# Mutating a minibinder against PatD

The target is the heterocyst frequency control protein PatD from Cyanophyceae.

Target sequence: MTDANNDPTAVELLTQFVELLTGVQHCAQAAQVDGRSLQQQFLQAQQLYQTQLLPTLMATPSAERLLSYQTEINRALRLLGMDVAFLQSAKNSLTLQKRQAQMQKQLQTLLEFCQGLQVAMDE

Starting binder sequence: MTMMEILSFLNGMFAPEFKEEKDVLAMAAKLLKKNGSVSEELRAKLIDFVESVFIAMDAAGRPDEAAILAQLEKDKKELLEQIEKEAQ

Structure prediction before any mutation:
Amino acid sequence: MTDANNDPTAVELLTQFVELLTGVQHCAQAAQVDGRSLQQQFLQAQQLYQTQLLPTLMATPSAERLLSYQTEINRALRLLGMDVAFLQSAKNSLTLQKRQAQMQKQLQTLLEFCQGLQVAMDE
Amino acid sequence: MTMMEILSFLNGMFAPEFKEEKDVLAMAAKLLKKNGSVSEELRAKLIDFVESVFIAMDAAGRPDEAAILAQLEKDKKELLEQIEKEAQ
Repeated sequence: MTDANNDPTAVELLTQFVELLTGVQHCAQAAQVDGRSLQQQFLQAQQLYQTQLLPTLMATPSAERLLSYQTEINRALRLLGMDVAFLQSAKNSLTLQKRQAQMQKQLQTLLEFCQGLQVAMDE
Repeated sequence: MTMMEILSFLNGMFAPEFKEEKDVLAMAAKLLKKNGSVSEELRAKLIDFVESVFIAMDAAGRPDEAAILAQLEKDKKELLEQIEKEAQ
């Protein structure tokens, strides 16, 4: 009887996704990166994107217009996941600094695509 | 995560059509199991290769598709050469 739709909108899901990515960013910027916490926060963001945000975007009438943003976010998420995973195996401070810098670049790229997606969805 | 768990995680992220690339990653995992660790040289080649696979998975229809696939083949070859060298 209460089959009322409580599904979050694409805009609400994108806002949640950006909040999770901002959390990953803060964790990645820490002087001592807690690799387990970083991995857990990344997986939360990835799961929200893959299981909720992406399907919601694909179901909209504007899905084709938004495809390039989805493609770039998907690619950047995979590259970020690679960086998060390999950070945990870093053996020296130079390698660690390279992983952190690369993660920051991927996170900035992700956040920029999310901004573009938000603007495109508002049209 | 251990390096073995990392390789398993990354293999699971490869699209099914990248079967050869999954096999190459499995070869690296086998070498890790035999040797007990991954050299810094092998680790660097693994990172380059995995990055190239992820970029190639979204290459279809892009204007730079040919260059993306060429980079993957180069990184795959270099990883295989490193695996072969360390398998001695």

All structures and binding outcomes here are computational estimates, and none has been measured.

## The contacts of helices 1 and 3

What happens with L10W/R43A/I55D, given that the binder's Leu10 rests against target Met82 and Phe86, its Arg43 hydrogen-bonds to target Ser89, and its Ile55 grazes target Arg75?

Computed binding goes down, and the starting design stays. The candidate cannot be placed reliably on the target. A crowded tryptophan or a missing hydrogen bond could be responsible, but the mutations cannot be judged separately.

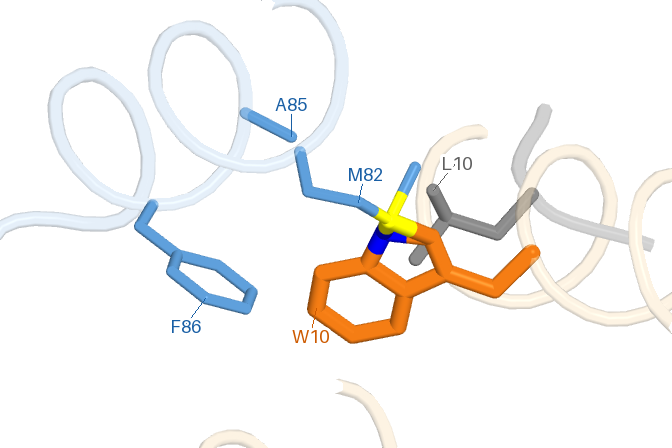
L10W is shown near target Met82, Ala85 and Phe86, with the old side chain gray, the new one orange and the target's residues blue. These views use one predicted model apiece and draw its polar contacts as dashes; only those that persist from model to model count as bonds in the text.

How does M1E/D58S fare, when the binder's Met1 touches target Gln88 and hydrogen-bonds to it through its own backbone, while its Asp58 forms a salt bridge with target Arg78?

The pair is predicted to impair binding and is dropped. With no trustworthy model of the complex, it is unclear which mutation matters.

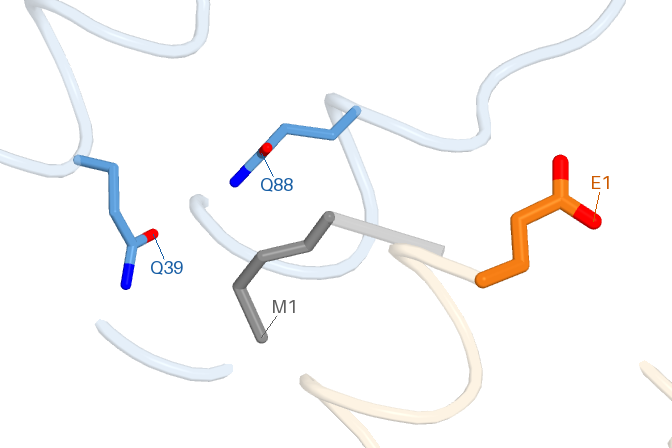
M1E appears beside target Gln39 and Gln88, with the candidate laid onto the earlier design's pose.

What does F9Y do, adding a hydroxyl to a binder ring that lies against target Ala85?

Computed binding goes up sharply, making this the best design so far. Tyr9 keeps the Ala85 contact, reaches target Leu43 and hydrogen-bonds to target Gln46, although binder Met13 leaves target Arg78. The gain probably comes from adding a polar partner while preserving the aromatic packing.

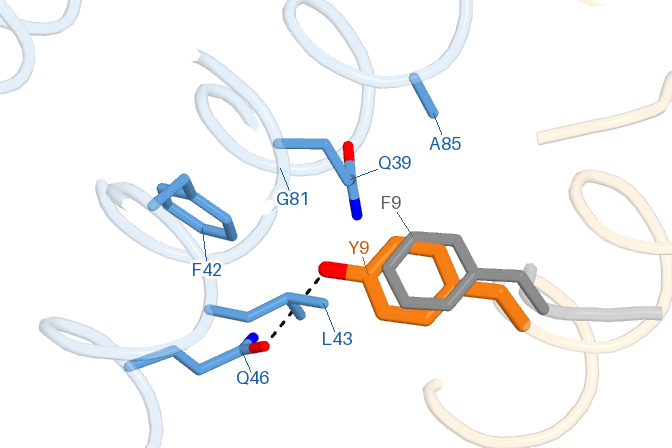
F9Y is shown among target residues including Leu43, Gln46 and Ala85.

What about M1H, in the loop ahead of helix 1, where binder Met1 now touches target Gln39 and keeps its backbone hydrogen bond to target Gln88?

Histidine is computed to be unfavorable, so Met1 stays. His1 finds no lasting partner, and binder Leu10 loses target Met82. New contacts from binder Met13, Val50 and Glu51 to target Arg78, Phe86 and Gln102, respectively, apparently do not compensate. Flexible methionine may lie along this surface more easily than a polar ring.

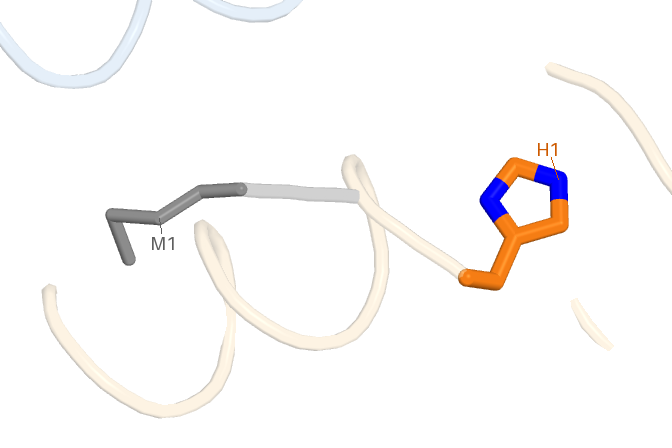
M1H is shown with the old binder laid onto the new pose and no target residue close enough to draw.

## Helix 3 and the surface around target Met82

What follows from V50A, which shortens a helix 3 side chain that sits against target Met82?

Computed binding goes down steeply, and valine is retained. Ala50 only brushes Met82, and helix 1 rearranges its contacts: Leu10 loses target Met82, Tyr9 trades target Ala85 for Gly81, and Met1 and Met13 pick up target Ala85 and Arg78. Looser packing around Met82 may contribute in this sequence, though the contacts do not settle the cause.

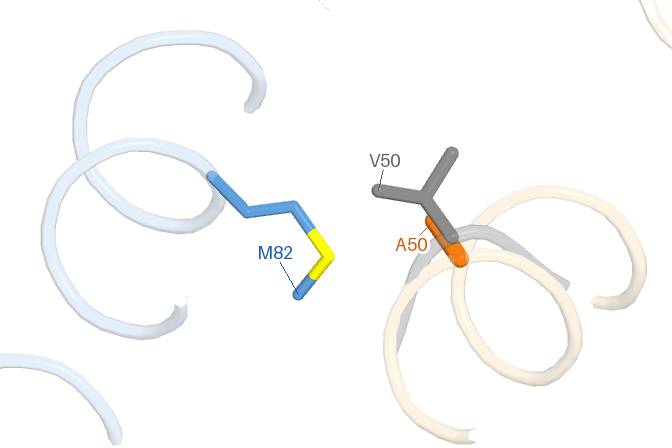
V50A is shown next to target Met82.

How does I6V/I47Y/F54I compare? Beforehand, binder Ile6 touches target Ala85 and Phe86, Ile47 meets target Phe86 and Arg99, and Phe54 covers target Arg78, Leu79 and Met82.

The combination is predicted to improve binding, and all three mutations carry forward. Tyr47 keeps the isoleucine's partners, adds target Met82 and Gln102, and hydrogen-bonds to Asp83 and Gln102. Ile54 holds the same neighbors, while Val6 keeps only Ala85. Binder Met13 and Leu46 gain target Arg78 and Phe86, respectively, and binder Arg43 loses a hydrogen bond to the Phe86 backbone. Tyrosine seems well suited to this partly polar patch, but its share of the gain is not isolated.

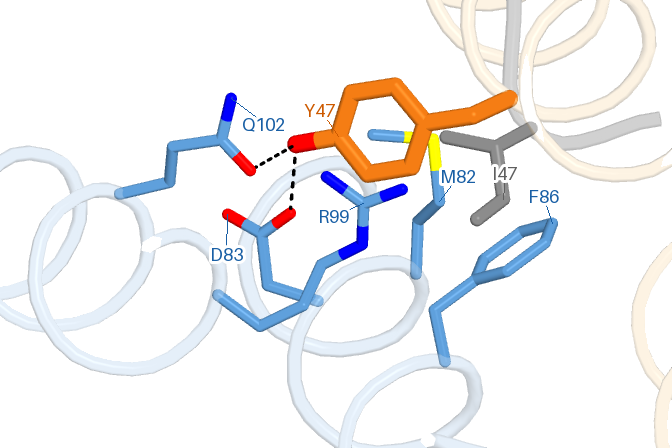
I47Y is shown with target Met82, Asp83, Phe86, Arg99 and Gln102.

What if Y47F/I54W removes the binder hydroxyl that bonds to target Asp83 and Gln102, and enlarges the side chain facing target Arg78, Leu79 and Met82?

This candidate is computed to be strongly unfavorable and is set aside. No dependable binding arrangement emerges. Phenylalanine cannot make tyrosine's hydrogen bonds and tryptophan may be too bulky, so either could be responsible.

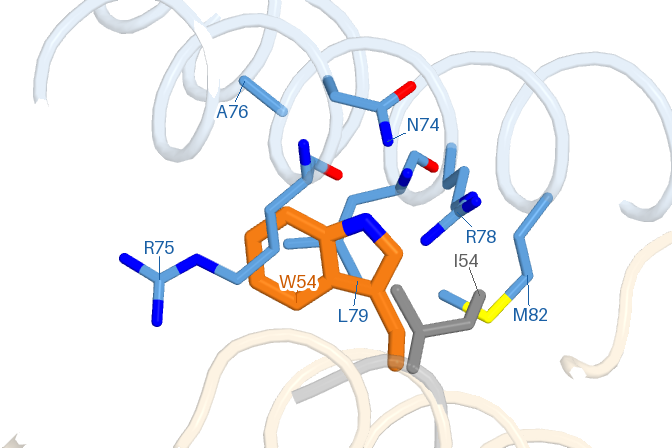
I54W appears near target Arg75, Arg78, Leu79 and Met82, with the candidate laid onto the earlier design's pose.

Does E40D matter, when binder Glu40 only skims target Lys91, Asn92 and Thr95?

Computed binding is essentially unchanged, and Glu40 remains. Asp40 makes just a glancing contact with Asn92. Keeping the charge at a lightly engaged position probably disturbs little.

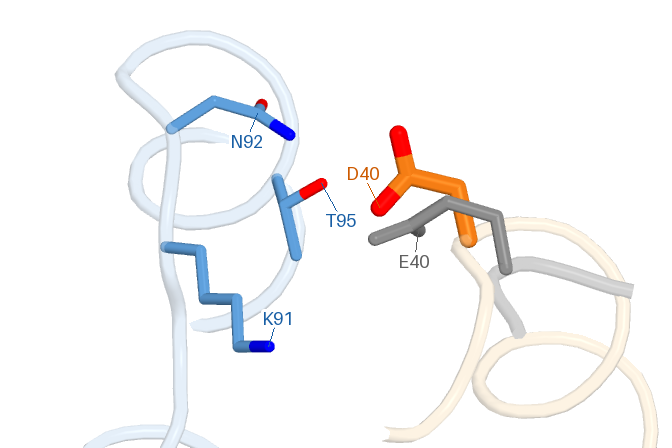
E40D is shown beside target Lys91, Asn92 and Thr95.

What is the effect of R43Q/I54W? Binder Arg43 touches and hydrogen-bonds to target Ser89, close to the likewise positive Lys91, while binder Ile54 rests on target Arg78, Leu79 and Met82.

Computed binding goes down a long way, so neither mutation is kept. The modelled complex is too uncertain to read. Trp54 is shared with the Y47F/I54W candidate, which casts suspicion on its size, although it has a companion mutation each time.

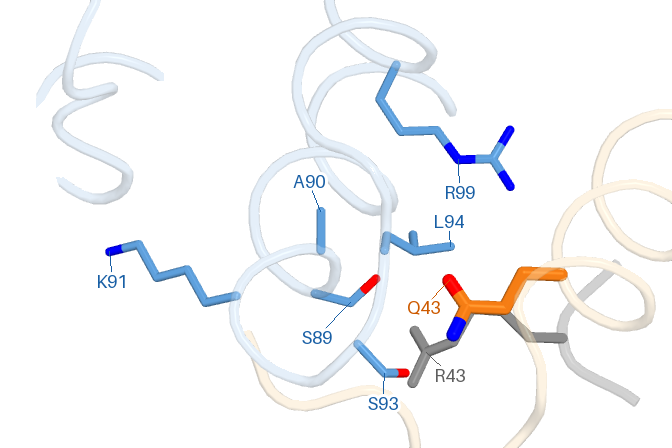
R43Q is shown among target residues including Ser89, Lys91 and Arg99.

Where does V50I/E51I/I55K lead, given that binder Val50 and Glu51 both lean on target Met82 and binder Ile55 lightly touches target Arg75?

It is predicted to impair binding severely, leaving the best design so far unchanged. The binder has no reliable placement. Adjacent isoleucines might crowd Met82, or Lys55 might repel Arg75, but both ideas are conjecture.

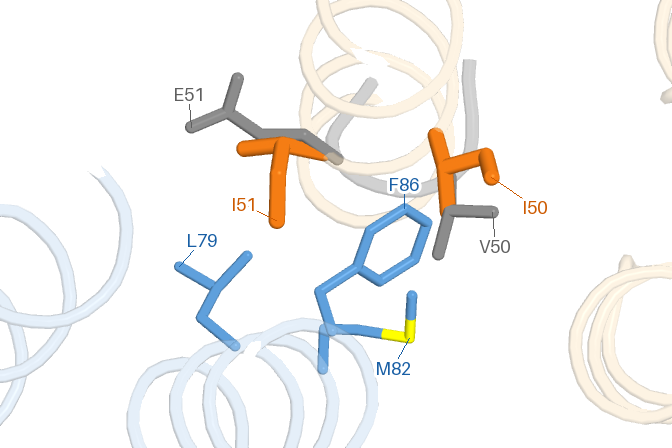
E51I and V50I are shown with target Leu79, Met82 and Phe86.

What happens when D58A removes the charge from binder Asp58, which at this stage lies against target Thr71?

Predicted binding holds about level, and Asp58 is kept. Ala58 has only faint contact with target Thr71 and Arg75, suggesting that the aspartate contributes little in this design.

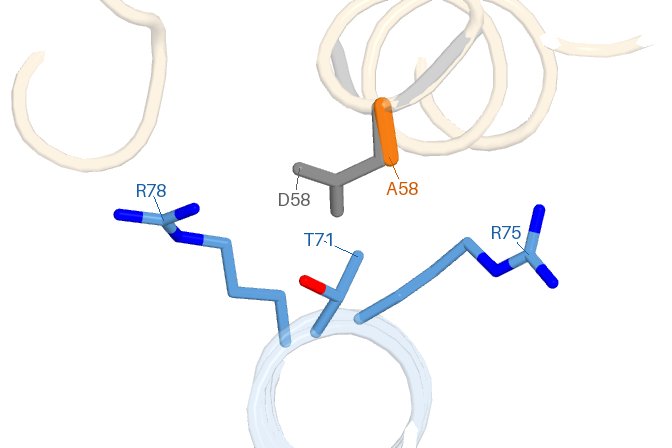
D58A is shown near target Thr71, Arg75 and Arg78.

How do the nonpolar swaps V6L/L10F/I54M fare? Binder Val6 contacts target Ala85, Leu10 contacts target Met82 and Phe86, and Ile54 spans target Arg78, Leu79 and Met82.

Together they are computed to be unfavorable and are not adopted. Leu6 adds Phe86 and Phe10 keeps the leucine's partners, but Met54 loses Met82. That loss, or extra bulk on helix 1, may outweigh the added contact.

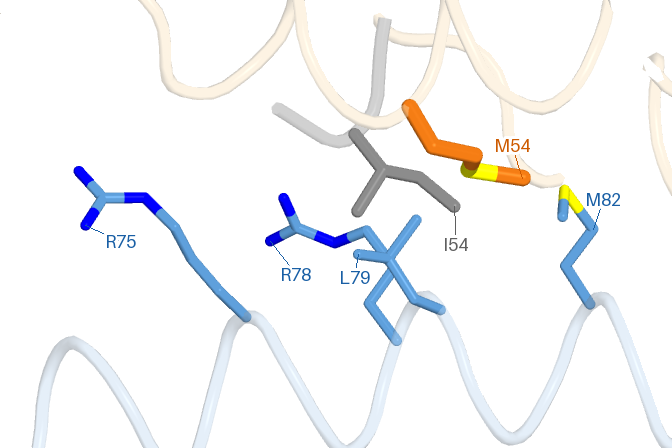
I54M is shown with target Arg75, Arg78, Leu79 and Met82.

What does V50P do at the point where binder Val50 meets target Met82?

Proline is predicted to impair binding greatly and is discarded. No credible complex is obtained. Proline lacks the backbone hydrogen that a helix uses for bonding, so it probably distorts helix 3.

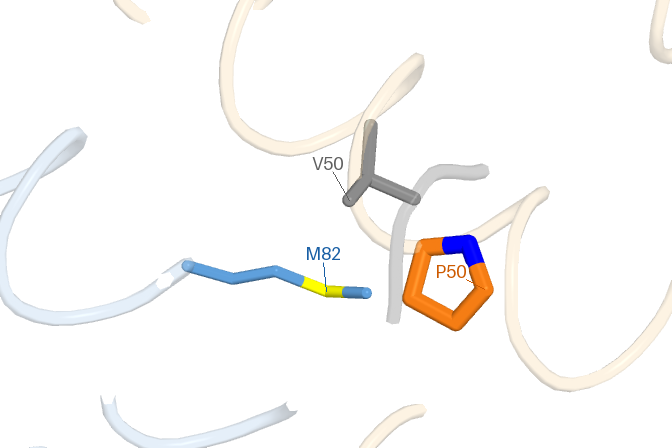
V50P is shown next to target Met82.

And V50S, which puts a small polar side chain in place of that same valine against target Met82?

Computed binding goes up, and this becomes the best design so far. Ser50 scarcely reaches Met82, while binder Met1, Val6 and Tyr9 gain target Ala85, Phe86 and Gly81, respectively. Helix 1 may settle closer. Yet alanine produced some of the same shifts with the opposite outcome, so small size alone is no explanation. The hydroxyl, or the I6V/I47Y/F54I mutations acquired in between, might make the difference.

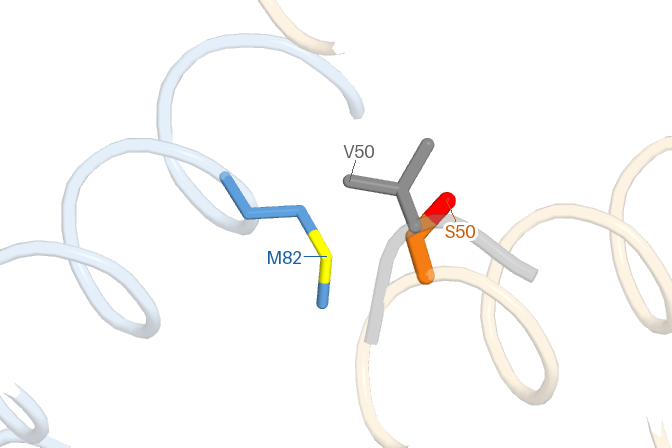
V50S is shown next to target Met82.

## The charged flanks of the interface

What comes of R62Q, in a binder loop where Arg62 forms a salt bridge with target Glu72 but also sits near positive target Arg75?

Computed binding hardly moves, so the mutation is not carried forward. Gln62 has no persistent contact with the target. Losing an attraction and a repulsion together may roughly cancel out.

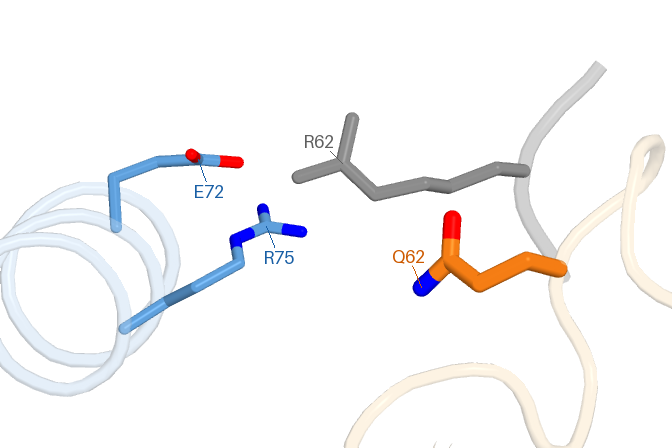
R62Q is shown with target Glu72 and Arg75.

How does R43V compare, given that binder Arg43 hydrogen-bonds to the side chain and backbone of target Ser89?

Valine is computed to be favorable and joins the best design so far. Val43 gives up those bonds and nestles against target Phe86. Nonpolar contact with this ring may be worth more than hydrogen bonds that compete with water, and removing a positive charge near target Lys91 could also help.

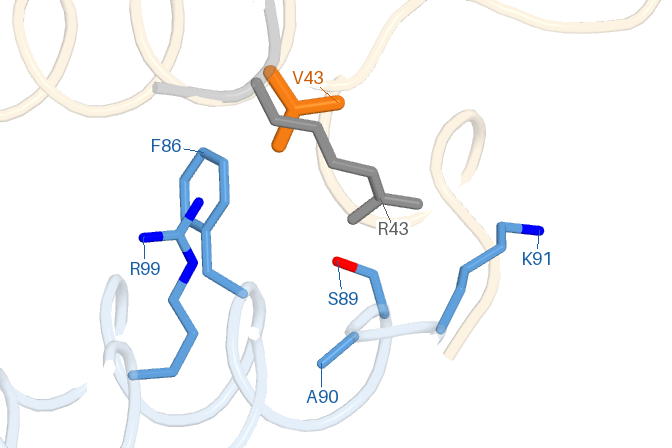
R43V is shown among target residues including Phe86, Ser89 and Lys91.

What about A44D/R62E, when binder Ala44 just reaches target Arg99 and binder Arg62 still pairs with target Glu72 near Arg75?

The pair is predicted to improve binding, and both mutations are kept. Asp44 forms salt bridges with target Lys98 and Arg99, whereas Glu62 has no stable partner. Matching that positive patch is the likeliest reason, though Asp44 is never tested alone.

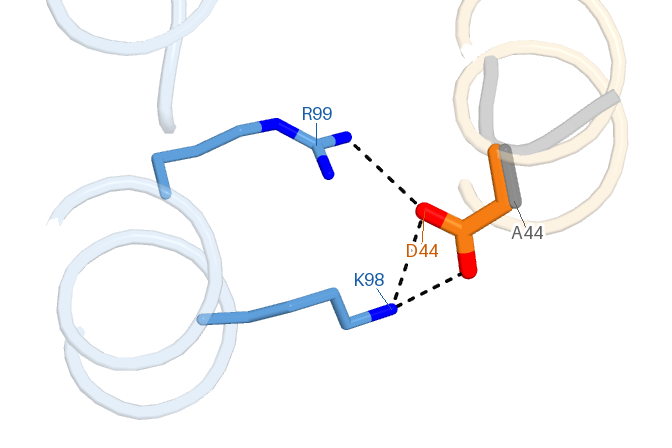
A44D is shown beside target Lys98 and Arg99.

What results from E40Y/Y47D? Binder Glu40 now hydrogen-bonds to target Thr95, and binder Tyr47 lies against target Met82, Asp83, Phe86 and Gln102, with a hydrogen bond to Asp83.

Computed binding goes down heavily, and the candidate is dropped. Tyr40 merely grazes target Lys91, Asn92 and Thr95. Asp47 touches Phe86, forms a salt bridge with target Arg99 and hydrogen-bonds to Gln102, while binder Met1 regains its backbone bond to target Gln88. However, Asp47 loses Met82 and brings a negative charge close to Asp83. Repulsion and the missing ring plausibly outweigh the new bonds, and losing the Thr95 bond may add to the cost.

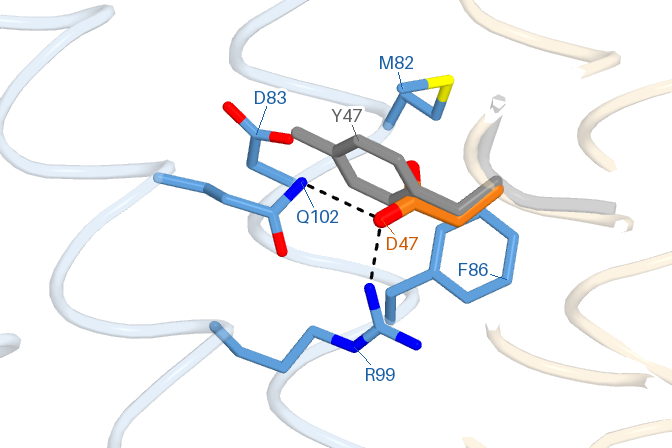
Y47D is shown with target Met82, Asp83, Phe86, Arg99 and Gln102.

## The whole interface

The best design overall is the A44D/R62E candidate. It carries I6V/F9Y/R43V/A44D/I47Y/V50S/F54I/R62E relative to the start and is predicted to bind far better, with a confidently modelled interface.

Final binder sequence: MTMMEVLSYLNGMFAPEFKEEKDVLAMAAKLLKKNGSVSEELVDKLYDFSESVIIAMDAAGEPDEAAILAQLEKDKKELLEQIEKEAQ

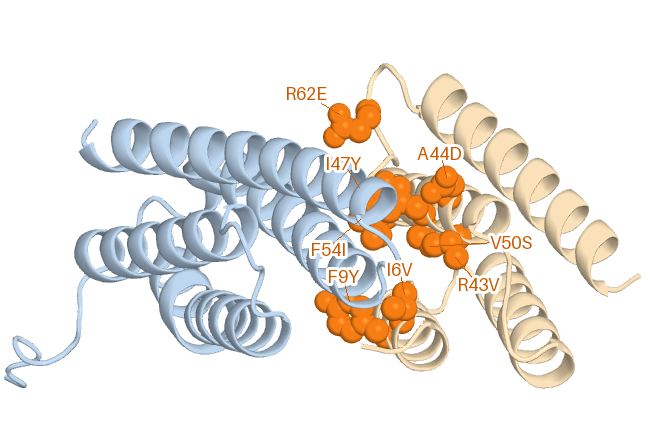
The final complex is shown with the target pale blue, the binder pale orange and the side chains that differ from the start as orange spheres.

The predictions favor a binder that covers target Leu79, Met82, Ala85 and Phe86 with moderately sized nonpolar side chains, here Val6, Leu10, Val43, Leu46 and Ile54. Methionine is preferred to histidine at binder position 1. Tyrosine at position 9 gives the largest predicted gain, although its hydrogen bond to target Gln46 is absent from the final model. Tyr47, supported only by combined mutations, appears to link the nonpolar patch to target Asp83.

At the flanks, the models favor an acidic residue at binder position 44, opposite target Lys98 and Arg99, introduced together with Glu62. Binder Asp58 ends up paired with target Arg75 and Arg78, but single mutations at positions 40, 58 and 62 leave computed binding about the same.

Binder position 50 needs care: serine is favored, proline is strongly disfavored, and so is alanine in the earlier sequence where it is tried. The predictions also argue against combinations that put tryptophan at position 54 or replace Tyr47 with phenylalanine or aspartate.